# Substitutions in a minibinder against a Thermaceae helix-turn-helix protein

The target was a helix-turn-helix domain-containing protein from Thermaceae, possibly one domain of it.

Target sequence: MGNFRYIELSQEEDEQLRAIEQSPHMNKKVRLRSQMIRLSNQRWEMSRIAGYVGCHVRTVGAALNAWVSRKFEGLADRPQKGNRRKLHAEALQFMRDKLAEDRCWN

Starting minibinder sequence: HVDRSSPAYAAARELLAIGKKALAAANNPGVSRAEKARLHNKYMGAIVRFIVKALDNGLSEAEAREYIADMPPEIRERTLSMFRKLSAQ

The predicted pose of the binder on its target:
């Protein structure tokens, strides 16, 4: 019933994510996602993680949600074309909402 | 060629053992959903450990394939798919 606020990692999971984070041959996004997950395990809030890593809070949220859902498989998720479509659709919805506001007030 | 003394080879041996156990559990209706998920997560972790060791040893995908060449096809295919997703481009 409790709401999830921070990632909780086992010792084994933390060690594996640390190894990924430290590996120079891993995909940069995979290393950053591992860092985000480990910082959440250290009780960092998403906004603090986003500021530290230099990305949007929604990027942090996506990485944490993917870990909760699929663990290491979620780590390997790249921005899917569906993910790009979702972001594109959100931008279009924002523009549509703005245009609707202009019509109502202009 | 496979360097049987390397950490990548040791990780490949662990991957085989853990992967076989997870696949056997996945195919066994008598294993609880929670235990299947636990074993699956351990299996994915073993894949990741192998990939980290392979990359740290400078192995290409083709070379890493040699380290797992005699594993069941399902393990090999999933490991190489993960290798491509986790490695730089």
């Amino acid at each position: 019933m409790g709401n999830f606020r921070y990632i909780e990692l086992s010792q084994e999971e933390d060690e594996q994510l640390r190894a990924i984070e430290q590996s120079p041959h891993m995909n940069k996004k995979v290393r950053l996602r591992s860092q985000m997950i480990r910082l959440s395990n250290q009780r960092w809030e998403m906004s603090r993680i986003a500021g530290y890593v230099g990305c949007h809070v929604r990027t942090v949220g996506a990485a944490l949600n993917a870990w909760v859902s699929r663990k290491f498989e979620g780590l390997a998720d790249r921005p899917q074309k569906g993910n790009r479509r979702k972001l594109h659709a959100e931008a279009l919805q924002f523009m549509r909402d703005k245009l609707a506001e202009d019509r109502c007030w202009n | 060629h496979v360097d049987r003394s390397s950490p990548a080879y040791a990780a490949a041996r662990e991957l085989l053992a853990i992967g076989k156990k997870a696949l056997a559990a996945a195919n066994n209706p008598g294993v609880s959903r929670a235990e299947k998920a636990r074993l699956h997560n351990k299996y994915m972790g073993a894949i990741v450990r192998f990939i980290v060791k392979a990359l740290d040893n400078g192995l290409s995908e083709a070379e890493a394939r040699e380290y797992i060449a005699d594993m069941p096809p399902e393990i090999r295919e999933r490991t190489l798919s993960m290798f491509r997703k986790l490695s730089a481009q």

All structures and binding effects described here were computed rather than measured.

## 1. L55Y/R78F

L55Y/R78F was predicted to be a major setback relative to the starting binder, the first parent sequence. Binder Leu55, in helix 2, had rested against the target's His25 and Met26, while Arg78, in helix 4, had formed a salt bridge with target Glu73. Phenylalanine cannot supply that charge, and tyrosine may have crowded the loop. The complex could not be modelled reliably, and neither substitution was kept.

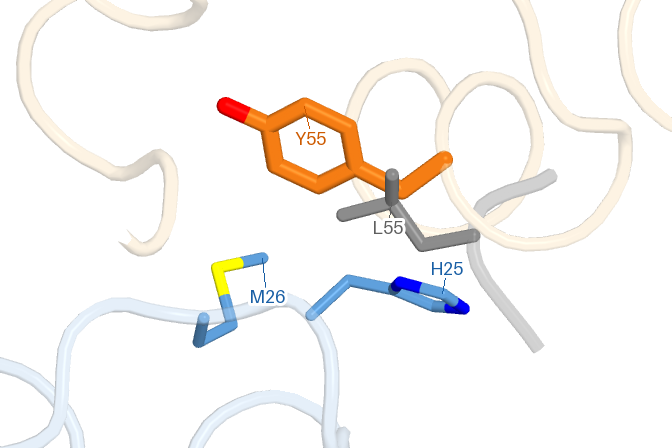
L55Y near target His25 and Met26, with the old side chain in gray, the new one in orange and target residues in blue. Each close-up shows one of several predicted models, with close polar atoms joined by dashes; only those that persist from model to model count as bonds in the text.

## 2. R78G

Put simply, R78G made the binder stick less tightly in the prediction. Glycine gave up the salt bridge to target Glu73 and made no lasting contact of its own. Binder Met44 picked up target Phe72, but binder Val52 lost target Met26. The missing charge pair was the likeliest cause, though glycine also tends to loosen a helix. Arg78 stayed.

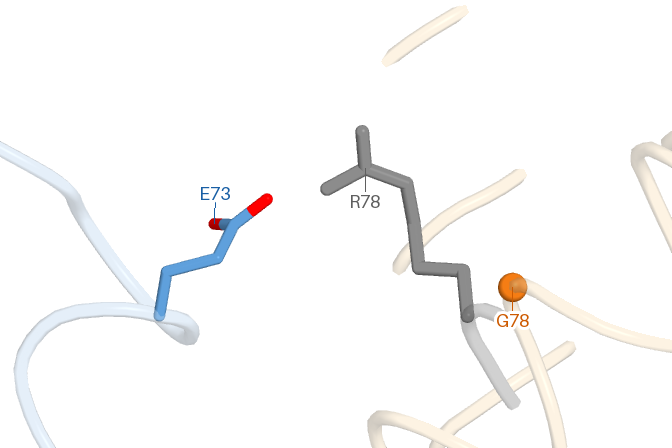
R78G beside target Glu73.

## 3. L86K/S87Y

The L86K/S87Y variant's predicted binding fell far short of the parent sequence's. Binder Leu86, in helix 4, had lain against target Val30 and Ala76, with a main-chain hydrogen bond to target Asn27. The adjoining loop residue, Ser87, had only grazed the target's His25 and Asn27. No dependable binding mode emerged, plausibly because lysine brought a charge to a nonpolar patch, although the tyrosine may have contributed. The pair was dropped.

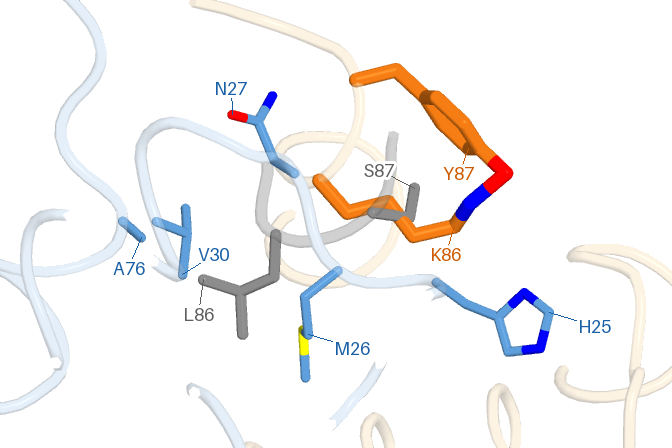
L86K/S87Y laid onto the earlier design's pose, with target His25, Met26, Asn27, Val30 and Ala76.

## 4. A46S

What A46S did to modelled binding was weaken it. Neither alanine nor serine at this helix 2 position kept contact with the target, so direct contacts did not explain the result. Elsewhere, binder Arg49 lost its salt bridge to target Glu12, and binder Leu55 left target His25. Serine's lower helix propensity might have unsettled the helix. It was not retained.

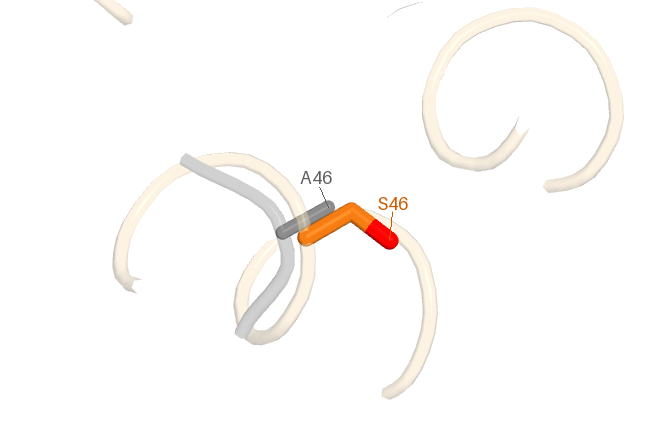
A46S, with no target residue close enough to be drawn.

## 5. V52A/L86I

Bearing V52A/L86I, the binder was expected to bind far less strongly. Binder Val52, in helix 2, had touched target Met26, and Leu86 had covered target Val30 and Ala76. Alanine shortens the first side chain, while isoleucine moves the second's branch next to the backbone. Either could have spoiled the hydrophobic fit, but the variant's placement was too uncertain to tell. Both were discarded.

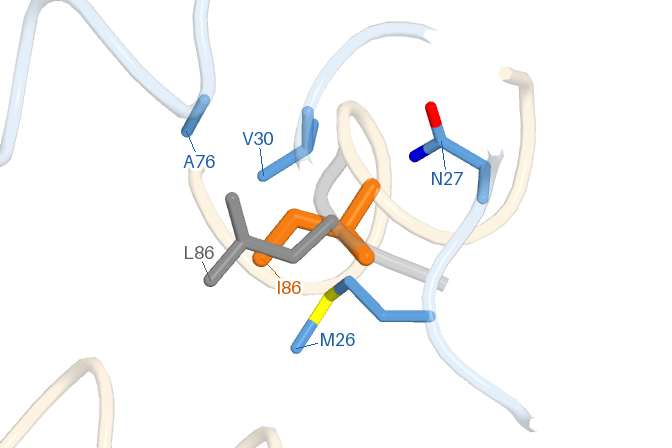
L86I among target Met26, Asn27, Val30 and Ala76.

## 6. G45L/A46Q

If G45L/A46Q were made, binding would probably be improved. Binder Gly45, in helix 2, had offered only a backbone hydrogen bond to target Gln16. Leucine instead lay across the target's Glu12, Gln16 and Phe72, and binder Val48 took over from Arg49 in leaning on Gln16. Gln46 stayed clear of the target. Added nonpolar contact and a steadier helix without glycine were both plausible explanations, though the substitutions were not separated here. This design became the parent sequence.

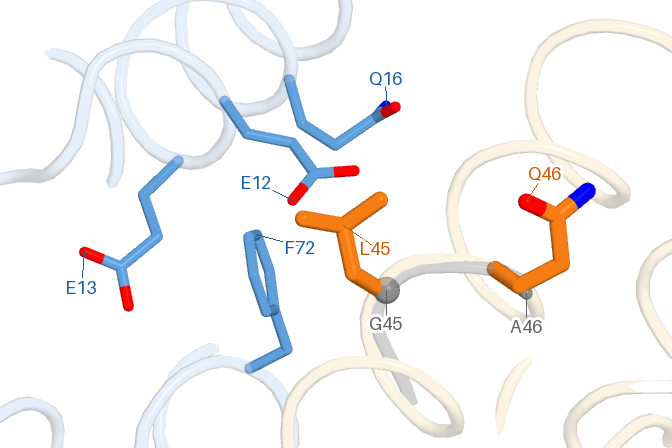
G45L/A46Q with target Glu12, Glu13, Gln16 and Phe72.

## 7. V52I

V52I was likely a step backward. Where the binder's valine had touched target Met26, isoleucine also reached Ala19 and Ile20. Binder Met44 gained target Phe72, and binder Lys85 gained a backbone hydrogen bond to target Asn27. These additions did not account for the decline; perhaps the extra carbon strained an already snug fit. Val52 remained.

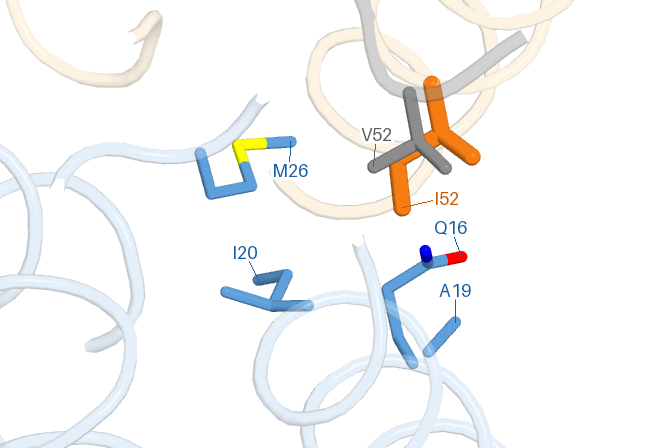
V52I with target Gln16, Ala19, Ile20 and Met26.

## 8. V48I

In short, V48I loosened the binder's predicted hold on the target. At this helix 2 position, isoleucine kept valine's contacts with target Ile20 and Phe72 but lost Gln16. Binder Val52 and Met82 gained target Ala19 and Glu73, respectively, yet binder His40 lost its hydrogen bond to Glu73 and Leu86 came off target Ala76. Such scattered changes suggested that the larger side chain had shifted the binder's seating, and valine was kept.

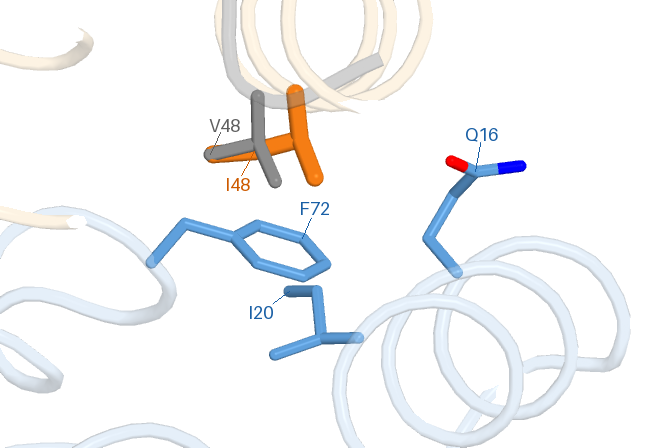
V48I against target Gln16, Ile20 and Phe72.

## 9. L55M

The L55M variant underperformed the parent sequence in computed binding. Leucine had rested on target His25; methionine did too, adding a backbone hydrogen bond to it and a contact with Met26. Binder Arg49 regained target Gln16 and Met82 met target Glu73, while Leu86 lost target Ala76. That loss, or the cost of ordering a more flexible side chain, may have outweighed the gains. Leu55 stayed.

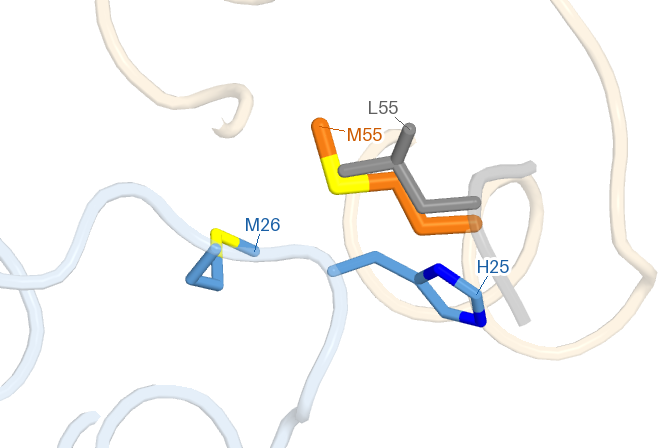
L55M beside target His25 and Met26.

## 10. L45A

The predicted effect of L45A was to leave binding about as it was. Alanine gave up leucine's side-chain contacts with target Glu12 and Gln16, but still touched Phe72 and restored the backbone hydrogen bond to Gln16. Binder Arg49 replaced Val48 against Gln16. Leucine's full bulk therefore seemed dispensable, and a helix-favoring residue that reached Phe72 might have been enough. With no clear gain, Leu45 remained.

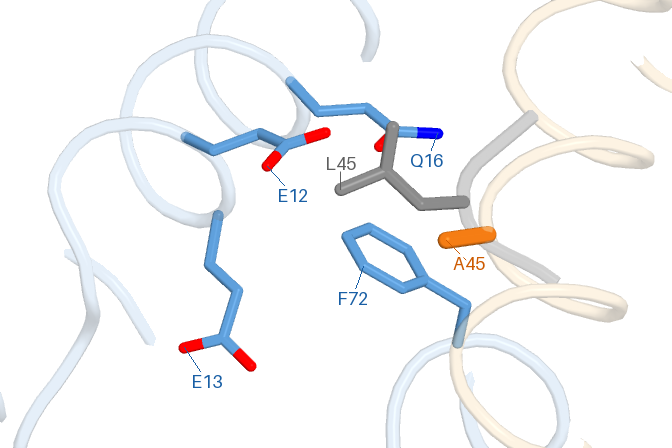
L45A with target Glu12, Glu13, Gln16 and Phe72.

## 11. R49H/A88V

Carrying R49H/A88V, the binder was predicted to bind with essentially unchanged strength. Binder Arg49, in helix 2, had only brushed target Gln16, whereas histidine hydrogen-bonded to it. In the binder's terminal loop, Val88 preserved alanine's contact and main-chain hydrogen bond with target His25, as suits a bond that needs no particular side chain. The new bond to Gln16 brought no evident net benefit, and the parent sequence stood.

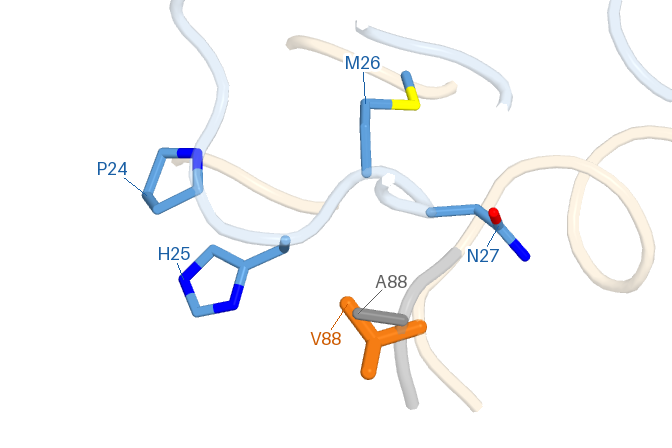
A88V beside target Pro24, His25, Met26 and Asn27.

## 12. V48N/K85R

Were V48N/K85R introduced, binding would probably be severely compromised. Binder Val48 had sat against the target's Gln16, Ile20 and Phe72, and Lys85, in helix 4, against target Ala76. The model found no convincing arrangement for the variant. Burying asparagine's polar amide against Ile20 and Phe72 seemed the likelier problem, since arginine preserves lysine's charge, but neither was tested alone. Neither was adopted.

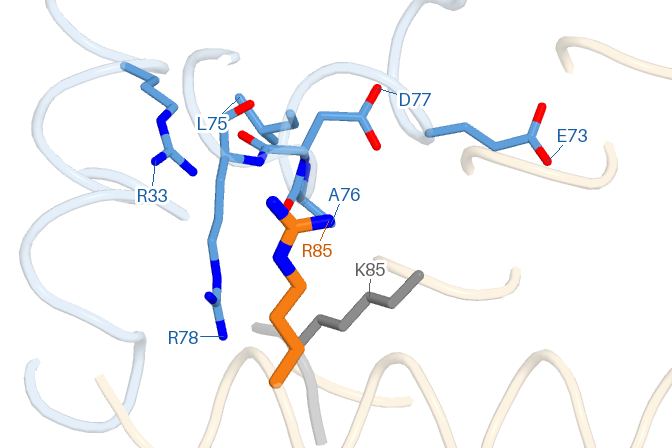
K85R laid onto the earlier design's pose, near the target's Arg33, Glu73, Leu75, Ala76, Asp77 and Arg78.

## 13. L55N/L86E

L55N/L86E was likely a serious setback. Binder Leu55 had touched target His25, and Leu86 had nestled among target Met26, Val30 and Ala76 while its backbone bonded to Asn27. With both leucines made polar, the binder had no well-defined position. Glutamate would be costly to bury in that greasy patch, echoing the earlier design with lysine there, though both carried a second substitution. The leucines stayed.

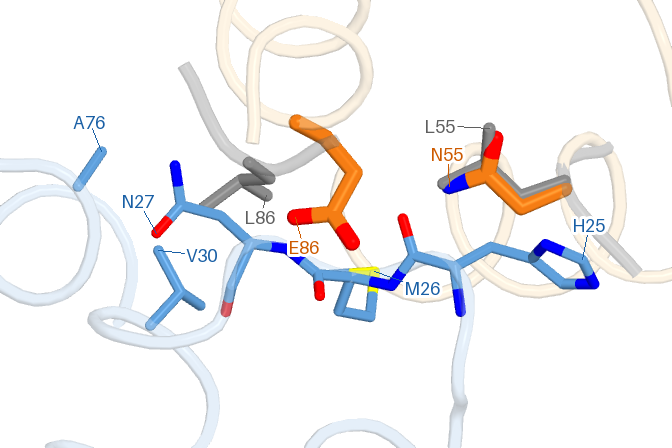
L55N/L86E laid onto the earlier design's pose, with target His25, Met26, Asn27, Val30 and Ala76.

## 14. R49Q/A88V

Put plainly, R49Q/A88V left the modelled binder sticking about as tightly as before. Glutamine, like arginine, only skimmed target Gln16. Binder Val88 kept the contact and main-chain hydrogen bond with target His25 and extended to Met26. Together with the histidine design, this suggested that position 49 did not need a positive charge in this background. The parent sequence was unchanged.

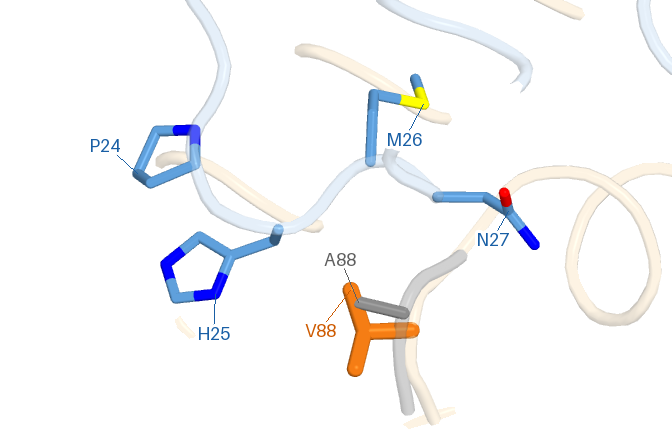
A88V with target Pro24, His25, Met26 and Asn27.

## 15. L45K/A88F

The L45K/A88F variant's expected binding lagged far behind the parent sequence's. Binder Leu45 had spanned target Glu12, Gln16 and Phe72, and Ala88 had tucked against target His25. Lysine might have paired with Glu12, but it would also bring charge close to Phe72, and phenylalanine may have been too large beside His25. No trustworthy complex was obtained to distinguish these possibilities, and both substitutions were dropped.

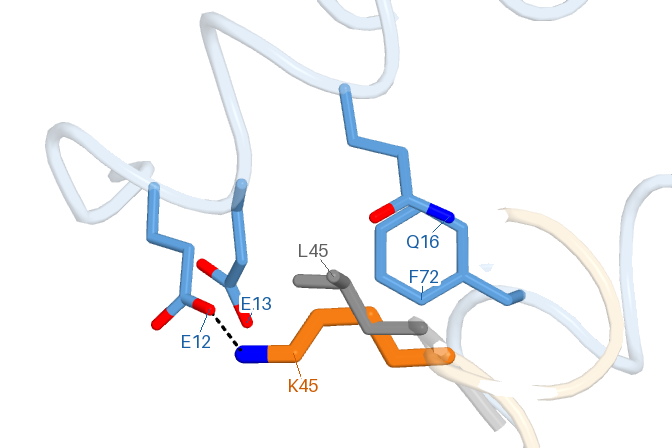
L45K with target Glu12, Glu13, Gln16 and Phe72.

## 16. L55W/R78Y

What L55W/R78Y did to predicted binding was weaken it sharply. Binder Trp55 added target Met26 to leucine's His25 contact, while Tyr78 lay against target Glu73 and replaced the salt bridge with a hydrogen bond. Binder residues 85 to 87 gained backbone hydrogen bonds to target Asn27, but Val52 lost Met26. Tryptophan may have displaced that valine, and a neutral hydroxyl probably compensated poorly for arginine's charge. Neither was carried forward.

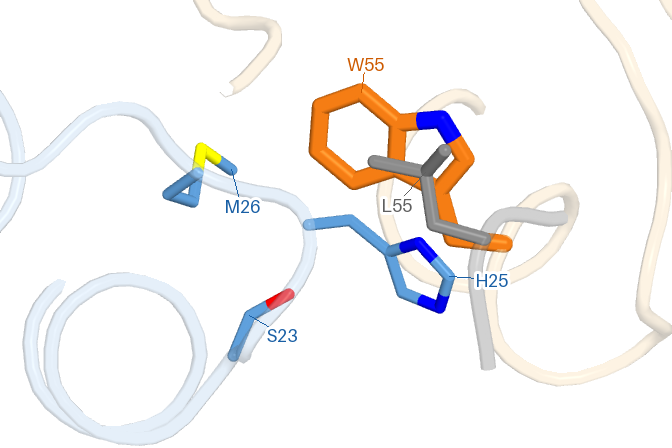
L55W beside target Ser23, His25 and Met26.

## 17. L45G/V48L

With L45G/V48L, the binder was computed to bind much less strongly. Binder Gly45 made only a backbone hydrogen bond to target Gln16, and Leu48 held target Ile20 and Phe72 but lost Gln16. Binder Asn41 gained Phe72, Val52 moved from target Met26 to Ile20, and Ala88 traded its hydrogen bond to target His25 for one to Asn27. As with isoleucine, extra bulk at 48 may have reseated the binder, possibly compounded by glycine's flexibility. Both were rejected.

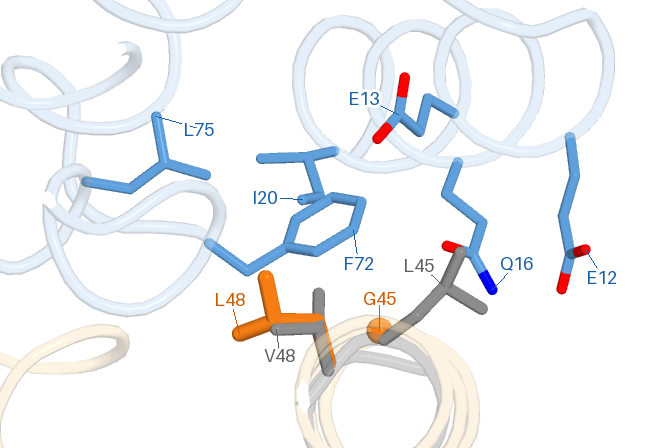
L45G/V48L with target Glu12, Glu13, Gln16, Ile20, Phe72 and Leu75.

## 18. M44F

If M44F were made, binding would probably be strengthened. Like methionine, phenylalanine at this helix 2 position lay against target Glu73. The new contacts arose elsewhere: binder Lys42 formed a salt bridge with target Glu12, and Arg49 settled onto target Gln16. The rigid ring may have fitted Glu73's aliphatic stem better and adjusted how the helix sat. This design became the parent sequence.

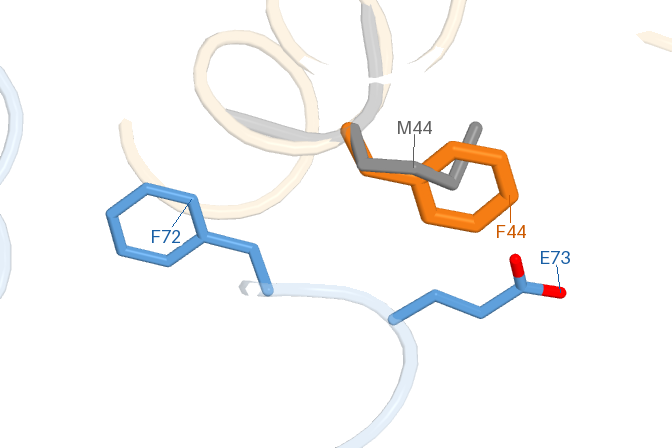
M44F near target Phe72 and Glu73, with the old binder laid onto the new pose.

## 19. L45F/R49P

L45F/R49P was predicted to be a substantial setback. Binder Leu45 had by now covered target Glu12, Glu13, Gln16 and Phe72, with Arg49 also against Gln16. The variant could not be placed with any certainty. Proline lacks the amide hydrogen a helix needs and probably distorted helix 2, although crowding by phenylalanine could not be excluded. Neither was kept.

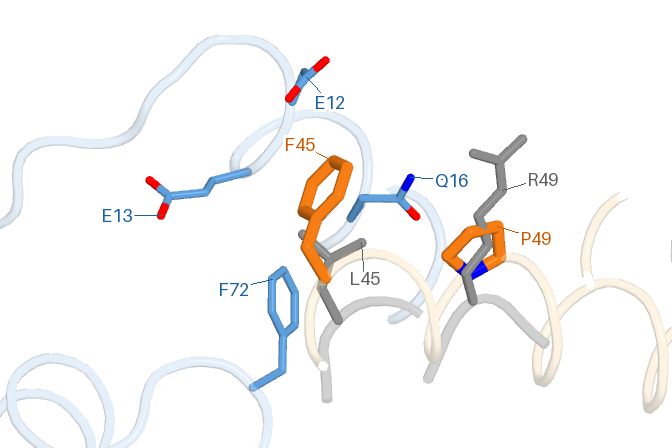
L45F/R49P with target Glu12, Glu13, Gln16 and Phe72.

## The resulting binder and the target's preferences

Design 18 was the best overall. It carried M44F/G45L/A46Q, had a confidently modelled interface and was predicted to bind far better than the starting sequence.

Final sequence: HVDRSSPAYAAARELLAIGKKALAAANNPGVSRAEKARLHNKYFLQIVRFIVKALDNGLSEAEAREYIADMPPEIRERTLSMFRKLSAQ

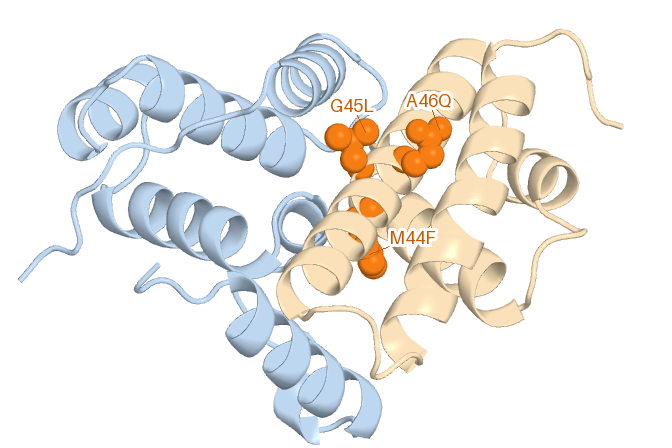
The final complex, with the target in pale blue, the binder in pale orange and side chains that differ from the start as orange spheres.

The predictions favored a closely fitted, largely nonpolar face on binder helix 2. This meant phenylalanine at 44 against target Glu73, leucine or alanine at 45 against target Phe72, and valines at 48 and 52 over the target's Ile20, Phe72 and Met26. Leucine was preferred at 55, beside target His25. On helix 4, Leu86 filled the patch formed by target Met26, Val30, Leu75 and Ala76, although it was only ever replaced alongside another residue.

Among polar contacts, the predictions supported a positive side chain at binder position 78 for target Glu73, though that salt bridge was not among the final model's contacts. That model had binder His40, Lys42 and Asp56 pairing with target Glu73, Glu12 and Ser23, respectively, none tested by substitution. Binder position 49 tolerated histidine or glutamine together with valine at 88.

The predictions argued against enlarging either valine, lengthening Leu55 or placing serine at 46. On the weaker evidence of paired substitutions, they also disfavored polar or charged residues at 48 and 86, aromatics at 55 and 78, and glycine or proline within helix 2's binding face. Additional contacts often accompanied weaker predicted binding, so the models favored side chains sized to fit over those that simply touched more of the target.